Minibinder edits against a Porphyromonas polyketide cyclase

Target, a polyketide cyclase from Porphyromonas (possibly one domain of it): MKTFSSPEFPIKLDIPAVHSFLTDLTKVEPLIAKFGGEKVQTLSASEGELKLKVKTLGEVGLKLIDVAPNCITYQGVSTPIPLRLRIELTEREGKNYGQLLVDADVPPFLVGMVRGRIEPNLTKLGEIFGNTDLSEYLK

Starting binder, 71 residues: SLREEISRNLKRGLRLYSFLLKNDPDFSVSKEDFEKLKKKAEEFLKRYPDSKNPELRRLLKEFIEVYKARQ

A model of the two together, with the target as the first chain:
């Protein structure tokens, strides 16, 4: 099991609000649709599960499997290798931060190729979270 | 065991490459990387002929077919 991560990114909302957003995938889905554009089609969305058709990956999904005060964990569904997405939330000096982590069961000889595909996307997703007014998605 | 771990890693690798080749038209595997993985899987199957490898044989066949279809 190998872990890949984004840089830490700032969060403009308090931790309970971000936590509420991340634990209801019907609220997360509109953000994904906005930034995914034509590359992503939502197949279904519920509070605990999101299924997508992604142009370069086919049908994939995320299922909420663990909810802690400062860490939300999703299980990848229909992914080519077993993986989990974790979002870690921290407060320091009155400011809030997030980090995206992927734990994946990657063969050792493919770690470099997988890192090269995953880490740039995690960095970009972190930038989206850091630059987006997430309060618009809590309604 | 080490044998089971090597088999699992080969299956995961073959499965991942085939998945990406099928679904991502911008993904490619160099001829060198293709031959390296193919050789590793073939050598494993020769070295352990008594092992239960129907899945590994199937995944290897699929990987070769998918790679060639992209050429």
């Amino acid at each position: 099991m190998k872990t890949f991560s984004s840089p830490e990114f700032p969060i403009k909302l308090d931790i309970p609000a971000v936590h509420s957003f991340l634990t209801d995938l019907t609220k997360v889905e509109p953000l994904i649709a906005k930034f995914g554009g034509e590359k992503v089609q939502t197949l279904s969305a519920s509070e605990g599960e999101l299924k997508l058709k992604v142009k370069t990956l086919g049908e994939v999904g995320l299922k909420l499997i663990d909810v802690a005060p400062n860490c939300i964990t999703y299980q990848g569904v229909s992914t080519p290798i077993p993986l989990r997405l974790r979002i870690e939330l921290t407060e320091r000096e009155g400011k809030n931060y997030g980090q995206l982590l992927v734990d994946a069961d990657v063969p050792p000889f493919l770690v470099g190729m997988v890192r090269g595909r995953i880490e740039p996307n995690l960095t970009k997703l972190g930038e989206i979270f850091g630059n987006t007014d997430l309060s618009e998605y809590l309604k | 065991s080490l044998r089971e771990e090597i088999s699992r890693n080969l299956k995961r690798g073959l499965r991942l490459y085939s998945f990406l080749l099928k679904n991502d038209p911008d993904f490619s595997v160099s001829k060198e990387d293709f031959e390296k993985l193919k050789k590793k899987a073939e050598e494993f199957l020769k070295r352990y002929p008594d092992s239960k490898n129907p899945e590994l044989r199937r995944l290897l066949k699929e990987f070769i077919e998918v790679y060639k279809a992209r050429q």

The target site was largely nonpolar. It comprised strand residue Leu57 with neighbouring Thr56, a loop carrying Pro80, Ile81 and Pro82, a loop running from Asp105 through Leu110, and helical residues Met113, Val114 and Arg117. The binder laid helix 1 across this surface, with further contacts from the following loop and helix 2. All structures and outcomes here were computed, and none was tested experimentally. Each trial was compared with the template, the best design up to that point.

Trial 1. Leu14→Asn/Phe19→Ala was predicted to be strongly deleterious. Both edits lay in binder helix 1, where Leu14 had no steady target contact and Phe19 rested against target Leu57 and Pro80. The variant could not be placed on the target with confidence. Losing the aromatic ring was a plausible cause, although Asn, a poor helix former, may have contributed.

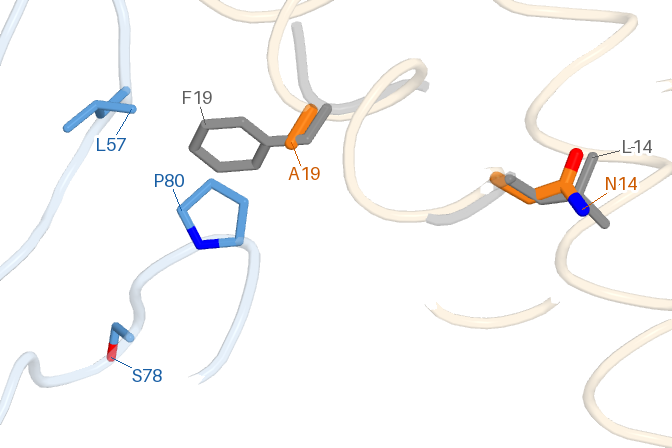
Phe19→Ala and Leu14→Asn near target Leu57 and Pro80, with old side chains gray, new ones orange and target residues blue. The close-ups each come from a single predicted structure, whose polar contacts are dashed; some don't hold up in repeat predictions, and the text doesn't count them.

Trial 2. With Asn9→Tyr/Arg12→Lys, predicted affinity fell sharply. In helix 1, Asn9 had touched target Pro107, while Arg12 had lain against Pro82 and Pro107 and formed a salt bridge with Asp105. No reliable binding mode remained. Keeping a positive charge at position 12 was therefore not enough in this pair, and the bulky Tyr may have crowded the target loop.

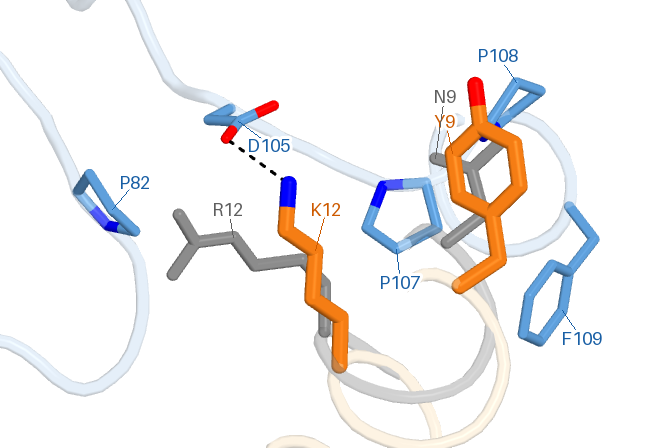
Arg12→Lys and Asn9→Tyr beside target Pro82, Asp105 and Pro107.

Trial 3. Arg12→Leu/Leu16→Ala was predicted to destabilize the complex. Leu12 offered no polar group to target Asp105, and Ala16 lacked most of the side chain that had met Pro80, Ile81 and Met113 from the middle of helix 1. Either loss could have mattered, but the variant's placement was too uncertain to tell.

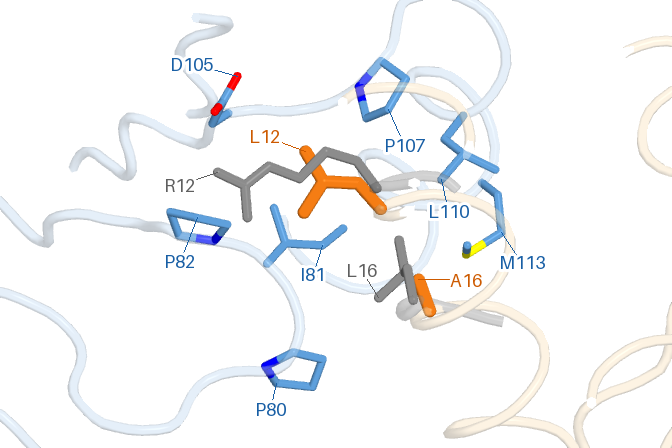
Arg12→Leu and Leu16→Ala with target Pro80, Ile81, Asp105 and Met113.

Trial 4. Arg15→His improved the modelled interface greatly. Arg15, in helix 1, had only grazed target Pro80, whereas His15 settled against it, and binder Asn23 lost its contact with Leu57. Closer packing on the proline may have helped, though the contact change was small for so large a gain. This variant became the template.

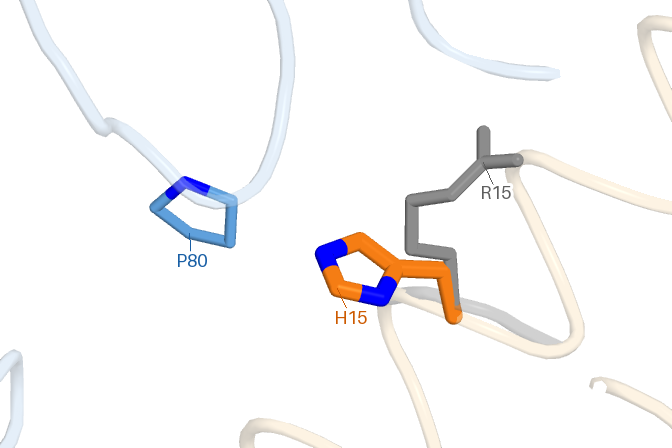
Arg15→His next to target Pro80.

Trial 5. Predicted affinity decreased steeply with Tyr17→Pro. Tyr17 had leaned on target Leu110, and the variant had no dependable placement. Proline lacks the backbone NH needed for helical hydrogen bonding, so it probably distorted helix 1 as well as removing the aromatic contact.

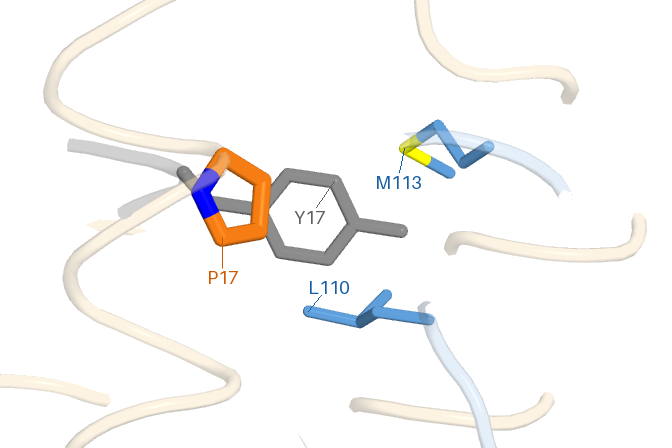
Tyr17→Pro near target Leu110 and Met113.

Trial 6. Lys40→Met was predicted to be neutral. Lys40, in binder helix 2, had scarcely reached target Phe109, and Met40 made fuller contact with the ring. Although Met suits an aromatic neighbour, the added packing brought no clear benefit, and the template was unchanged.

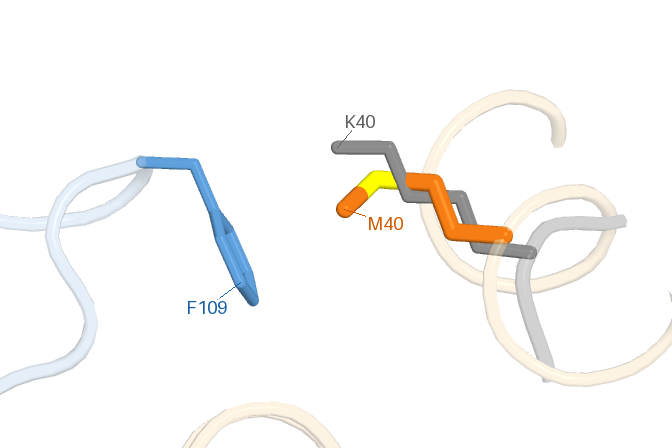
Lys40→Met beside target Phe109.

Trial 7. The modelled interface deteriorated severely with Gly13→Asp/Leu20→Tyr. In helix 1, Gly13 had sat just within reach of target Pro107, Phe109 and Leu110, and Leu20 had lain against Met113 and Arg117. The variant could not be positioned reliably. A carboxylate facing nonpolar residues and an oversized ring at position 20 were both possible causes.

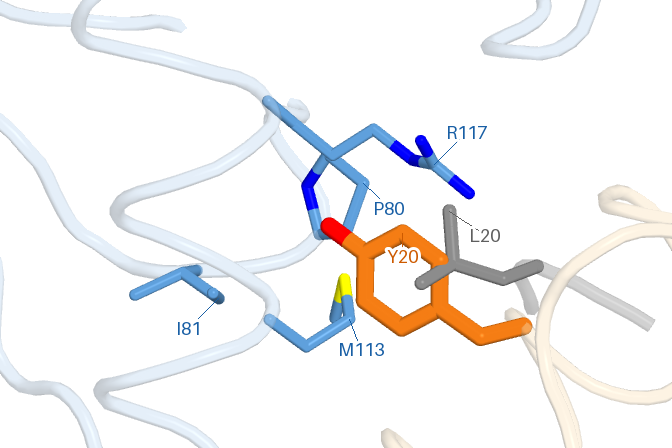
Leu20→Tyr near target Ile81, Met113 and Arg117.

Trial 8. Leu14→Ala/Lys40→Met was predicted to be beneficial. Met40 again met target Phe109, and binder Asn9 gained a contact with Pro108. Since Lys40→Met alone had been neutral, the gain pointed to Ala14 or to the combination. Neither Leu14 nor Ala14 touched the target steadily, so the contacts left the benefit largely unexplained. Both edits entered the template.

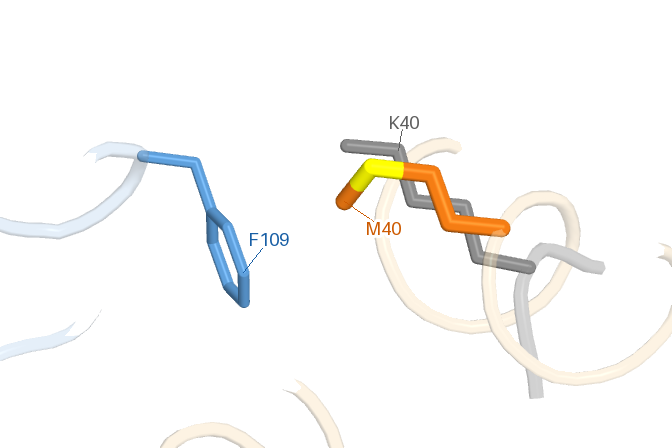
Lys40→Met and target Phe109.

Trial 9. Predicted affinity rose with Arg12→Asn/His15→Arg. Asn12 gave up the salt bridge and the Pro82 contact, but hydrogen-bonded to both the side chain and backbone of target Asp105 and touched Ile81 and Pro107. The restored Arg15 now rested on Pro80, as His had. Binder Asn23 regained Leu57, while Asn9 lost Pro108 and Leu16 lost Pro80 and Met113.

The short amide may have fitted the Asp105 loop more closely, although neither edit was tried alone on this template. Both were carried forward, undoing the edit of trial 4.

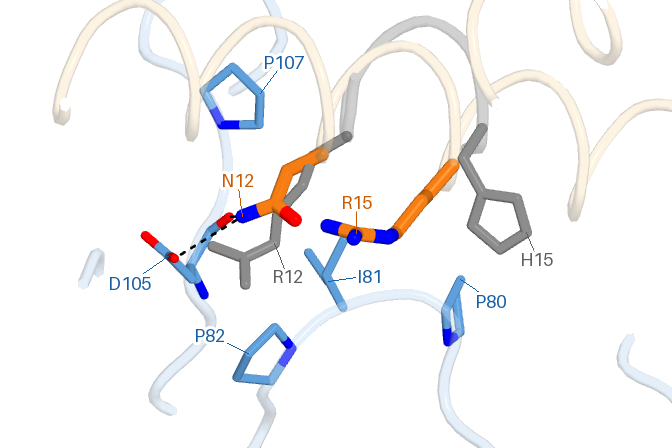
Arg12→Asn and His15→Arg with target Pro80, Ile81, Asp105 and Pro107.

Trial 10. Leu20→Ile/Asp24→Ala lowered predicted affinity. Ile20 kept target Met113 but no longer reached Arg117. In the binder loop, Asp24 had touched Thr56 and formed a salt bridge with Arg117, which Ala24 only brushed. Both edits thus withdrew contact from the same arginine, a likely reason for the decline.

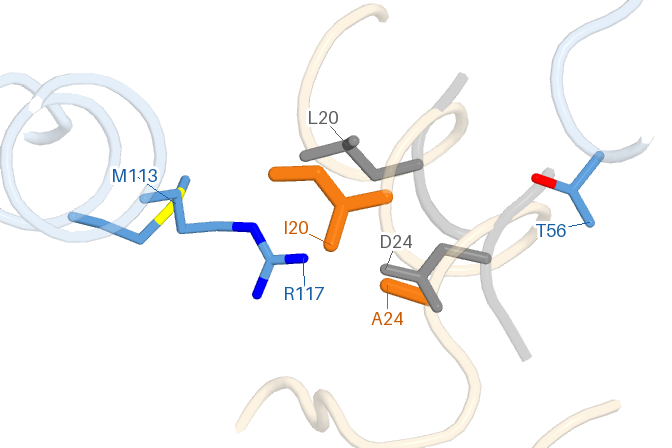
Leu20→Ile and Asp24→Ala near target Thr56, Met113 and Arg117.

Trial 11. Arg8→Tyr/Asn9→Ile was predicted to destabilize the complex substantially. Early in helix 1, Tyr8 replaced a salt bridge to target Asp105 with a hydrogen bond and packing, while Ile9 extended beyond Pro107 to Pro108 and Phe109. Binder Asn12 lost its hydrogen bond to the Asp105 side chain, and Leu16 lost Ile81. The wider nonpolar contact apparently could not offset the disturbance around Asp105.

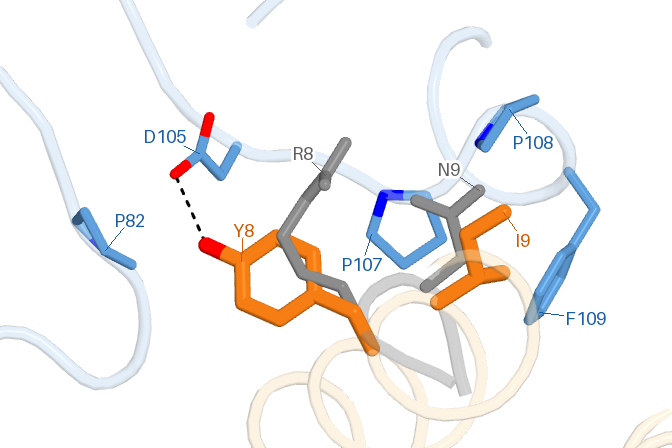
Asn9→Ile and Arg8→Tyr along target Asp105, Pro107, Pro108 and Phe109.

Trial 12. Gly13→Ala left predicted affinity essentially unchanged. The new methyl group met target Phe109, which Gly13 had only skimmed, but binder Leu37 in helix 2 lost its contact with that ring. One contact seemed to have been traded for another, and the template kept Gly13.

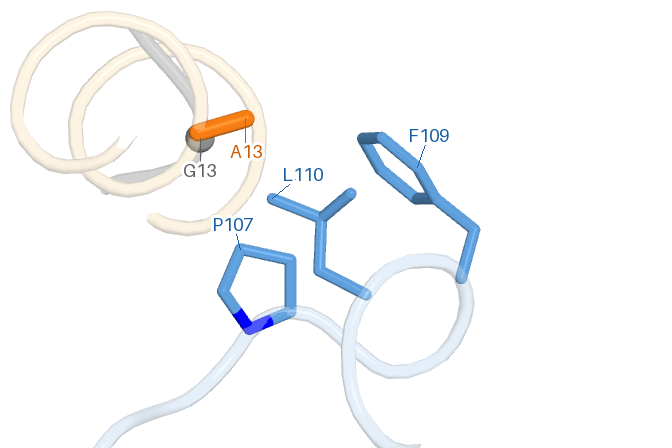
Gly13→Ala facing target Pro107, Phe109 and Leu110.

Trial 13. Leu20→Asp was predicted to be highly deleterious. Asp20 formed a salt bridge with target Arg117, but the leucine's packing against Met113 and Arg117 disappeared, and binder Asn23 lost Leu57. This single edit suggested that position 20 needed nonpolar contact more than a complementary charge, perhaps because Asp24 already paired with the arginine.

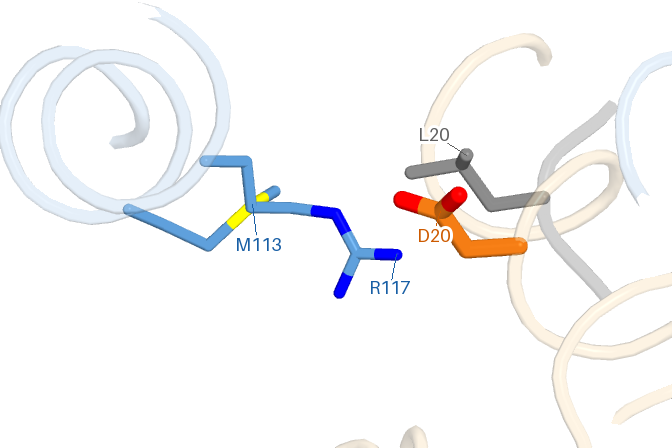
Leu20→Asp beside target Met113 and Arg117.

Trial 14. Phe19→Val/Leu20→Asp caused a large fall in predicted affinity. The edits removed the ring that covered target Leu57 and Pro80 and the leucine that met Met113 and Arg117. Asp20 alone had been very costly but had left a defined binding mode. With Val19 added, even that was lost, which suggested that Phe19 helped to seat the helix.

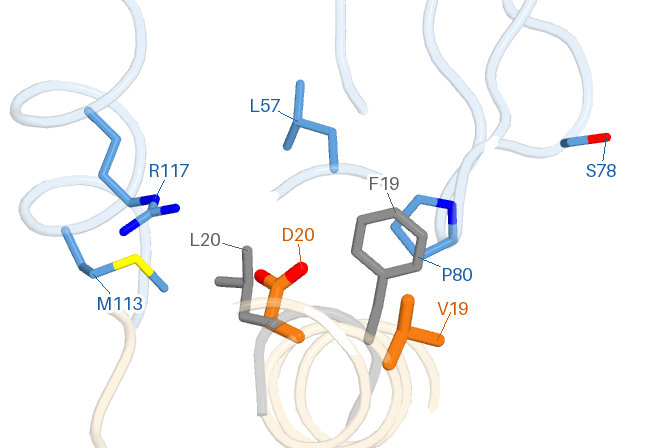
Leu20→Asp and Phe19→Val, laid onto the template's pose, with target Leu57, Pro80, Met113 and Arg117.

Trial 15. With Leu16→Met/Phe27→Met, the modelled interface deteriorated markedly. Met16 kept the leucine's contacts with target Ile81 and Leu110 and added Val114. In the binder loop, Phe27 had rested on Met113, whereas Met27 made only glancing contact with Met113 and Arg117. The lost ring was the more visible defect, but the flexible Met16 may also have carried a cost.

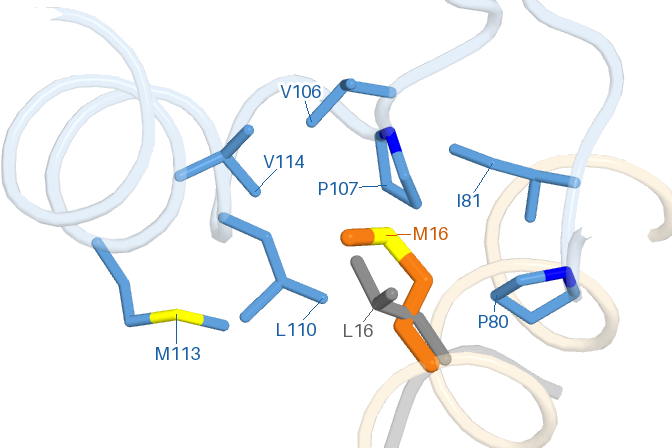
Leu16→Met among target Ile81, Leu110, Met113 and Val114.

Trial 16. Predicted affinity decreased greatly with Asn9→Val/Leu37→Lys. Val9 reached target Pro107, Pro108 and Phe109, as Ile9 had. Lys37 still touched Phe109, and binder Asp24 lost Thr56. The contacts alone did not account for so large a drop. A charge beside the nonpolar Phe109 or a β-branched residue in helix 1 may have been responsible.

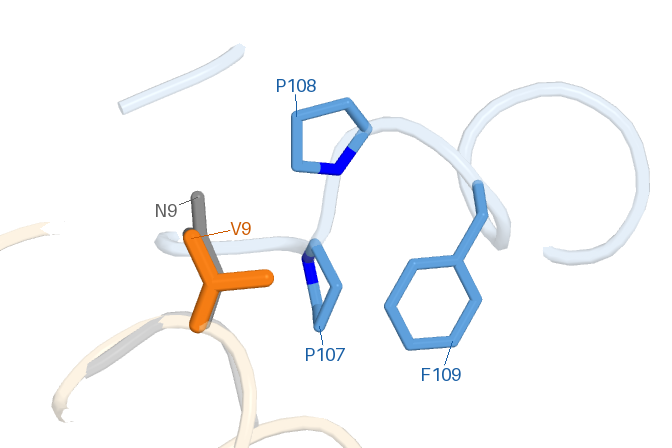
Asn9→Val beside target Pro107, Pro108 and Phe109.

Trial 17. Tyr17→Lys/Phe19→Leu was predicted to be strongly destabilizing for the complex. Helix 1 lost the rings that had met target Leu110 on one side and Leu57 and Pro80 on the other, and no trustworthy binding mode emerged. Lys and Leu both suit helices, so lost aromatic packing seemed the likelier cause, though the share of each edit was unknown.

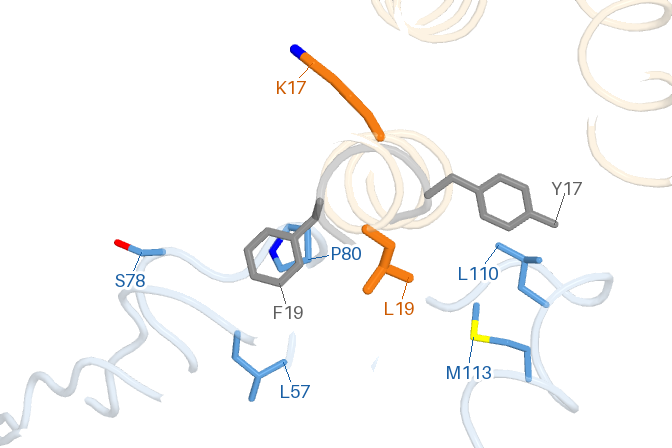
Phe19→Leu and Tyr17→Lys, laid onto the template's pose, with target Leu57, Pro80 and Leu110.

The best design overall was the template from trial 9, which differed from the start by Arg12→Asn/Leu14→Ala/Lys40→Met. Its interface was modelled with confidence, and its predicted affinity was far above that of the starting binder.

Final binder: SLREEISRNLKNGARLYSFLLKNDPDFSVSKEDFEKLKKMAEEFLKRYPDSKNPELRRLLKEFIEVYKARQ

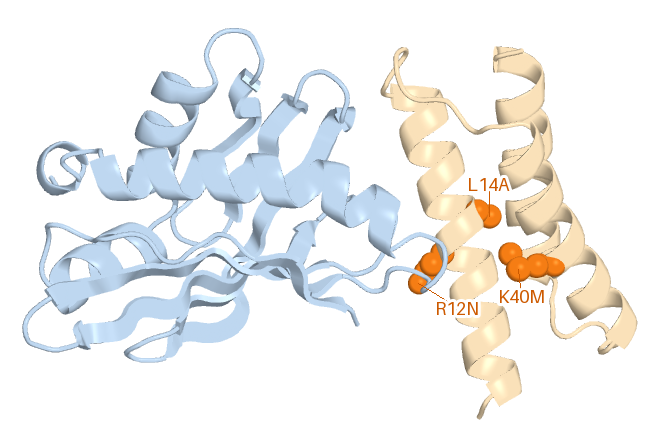
The final complex, with the target pale blue, the binder pale orange and side chains differing from the start as orange spheres.

Against this target, the predictions favored a nonpolar helix face with polar partners at either end. Binder Leu16 met target Ile81 and Leu110, Tyr17 met Leu110, Phe19 covered Leu57 and Pro80, Leu20 lay on Met113 and Arg117, and Phe27 rested on Met113. At one end, binder Arg8 and Asn12 gave target Asp105 a salt bridge and hydrogen bonds, and at the other, binder Asp24 paired with target Arg117. Binder Leu37 and Met40 flanked target Phe109, although extra contact with that ring gave no predicted gain by itself. Elsewhere on the binder, position 13 accepted Gly or Ala, the best design had Ala at 14, and either His or Arg at 15 could pack on target Pro80, depending on context.

The predictions argued most directly against proline at binder position 17 and against exchanging Leu20 for Asp, even to gain a salt bridge. On the weaker evidence of paired edits, they also disfavored replacing Phe19 or Phe27 with non-aromatic side chains, putting hydrophobic residues in place of Asn9, and introducing charges at positions 13 or 37, beside the target's nonpolar loop.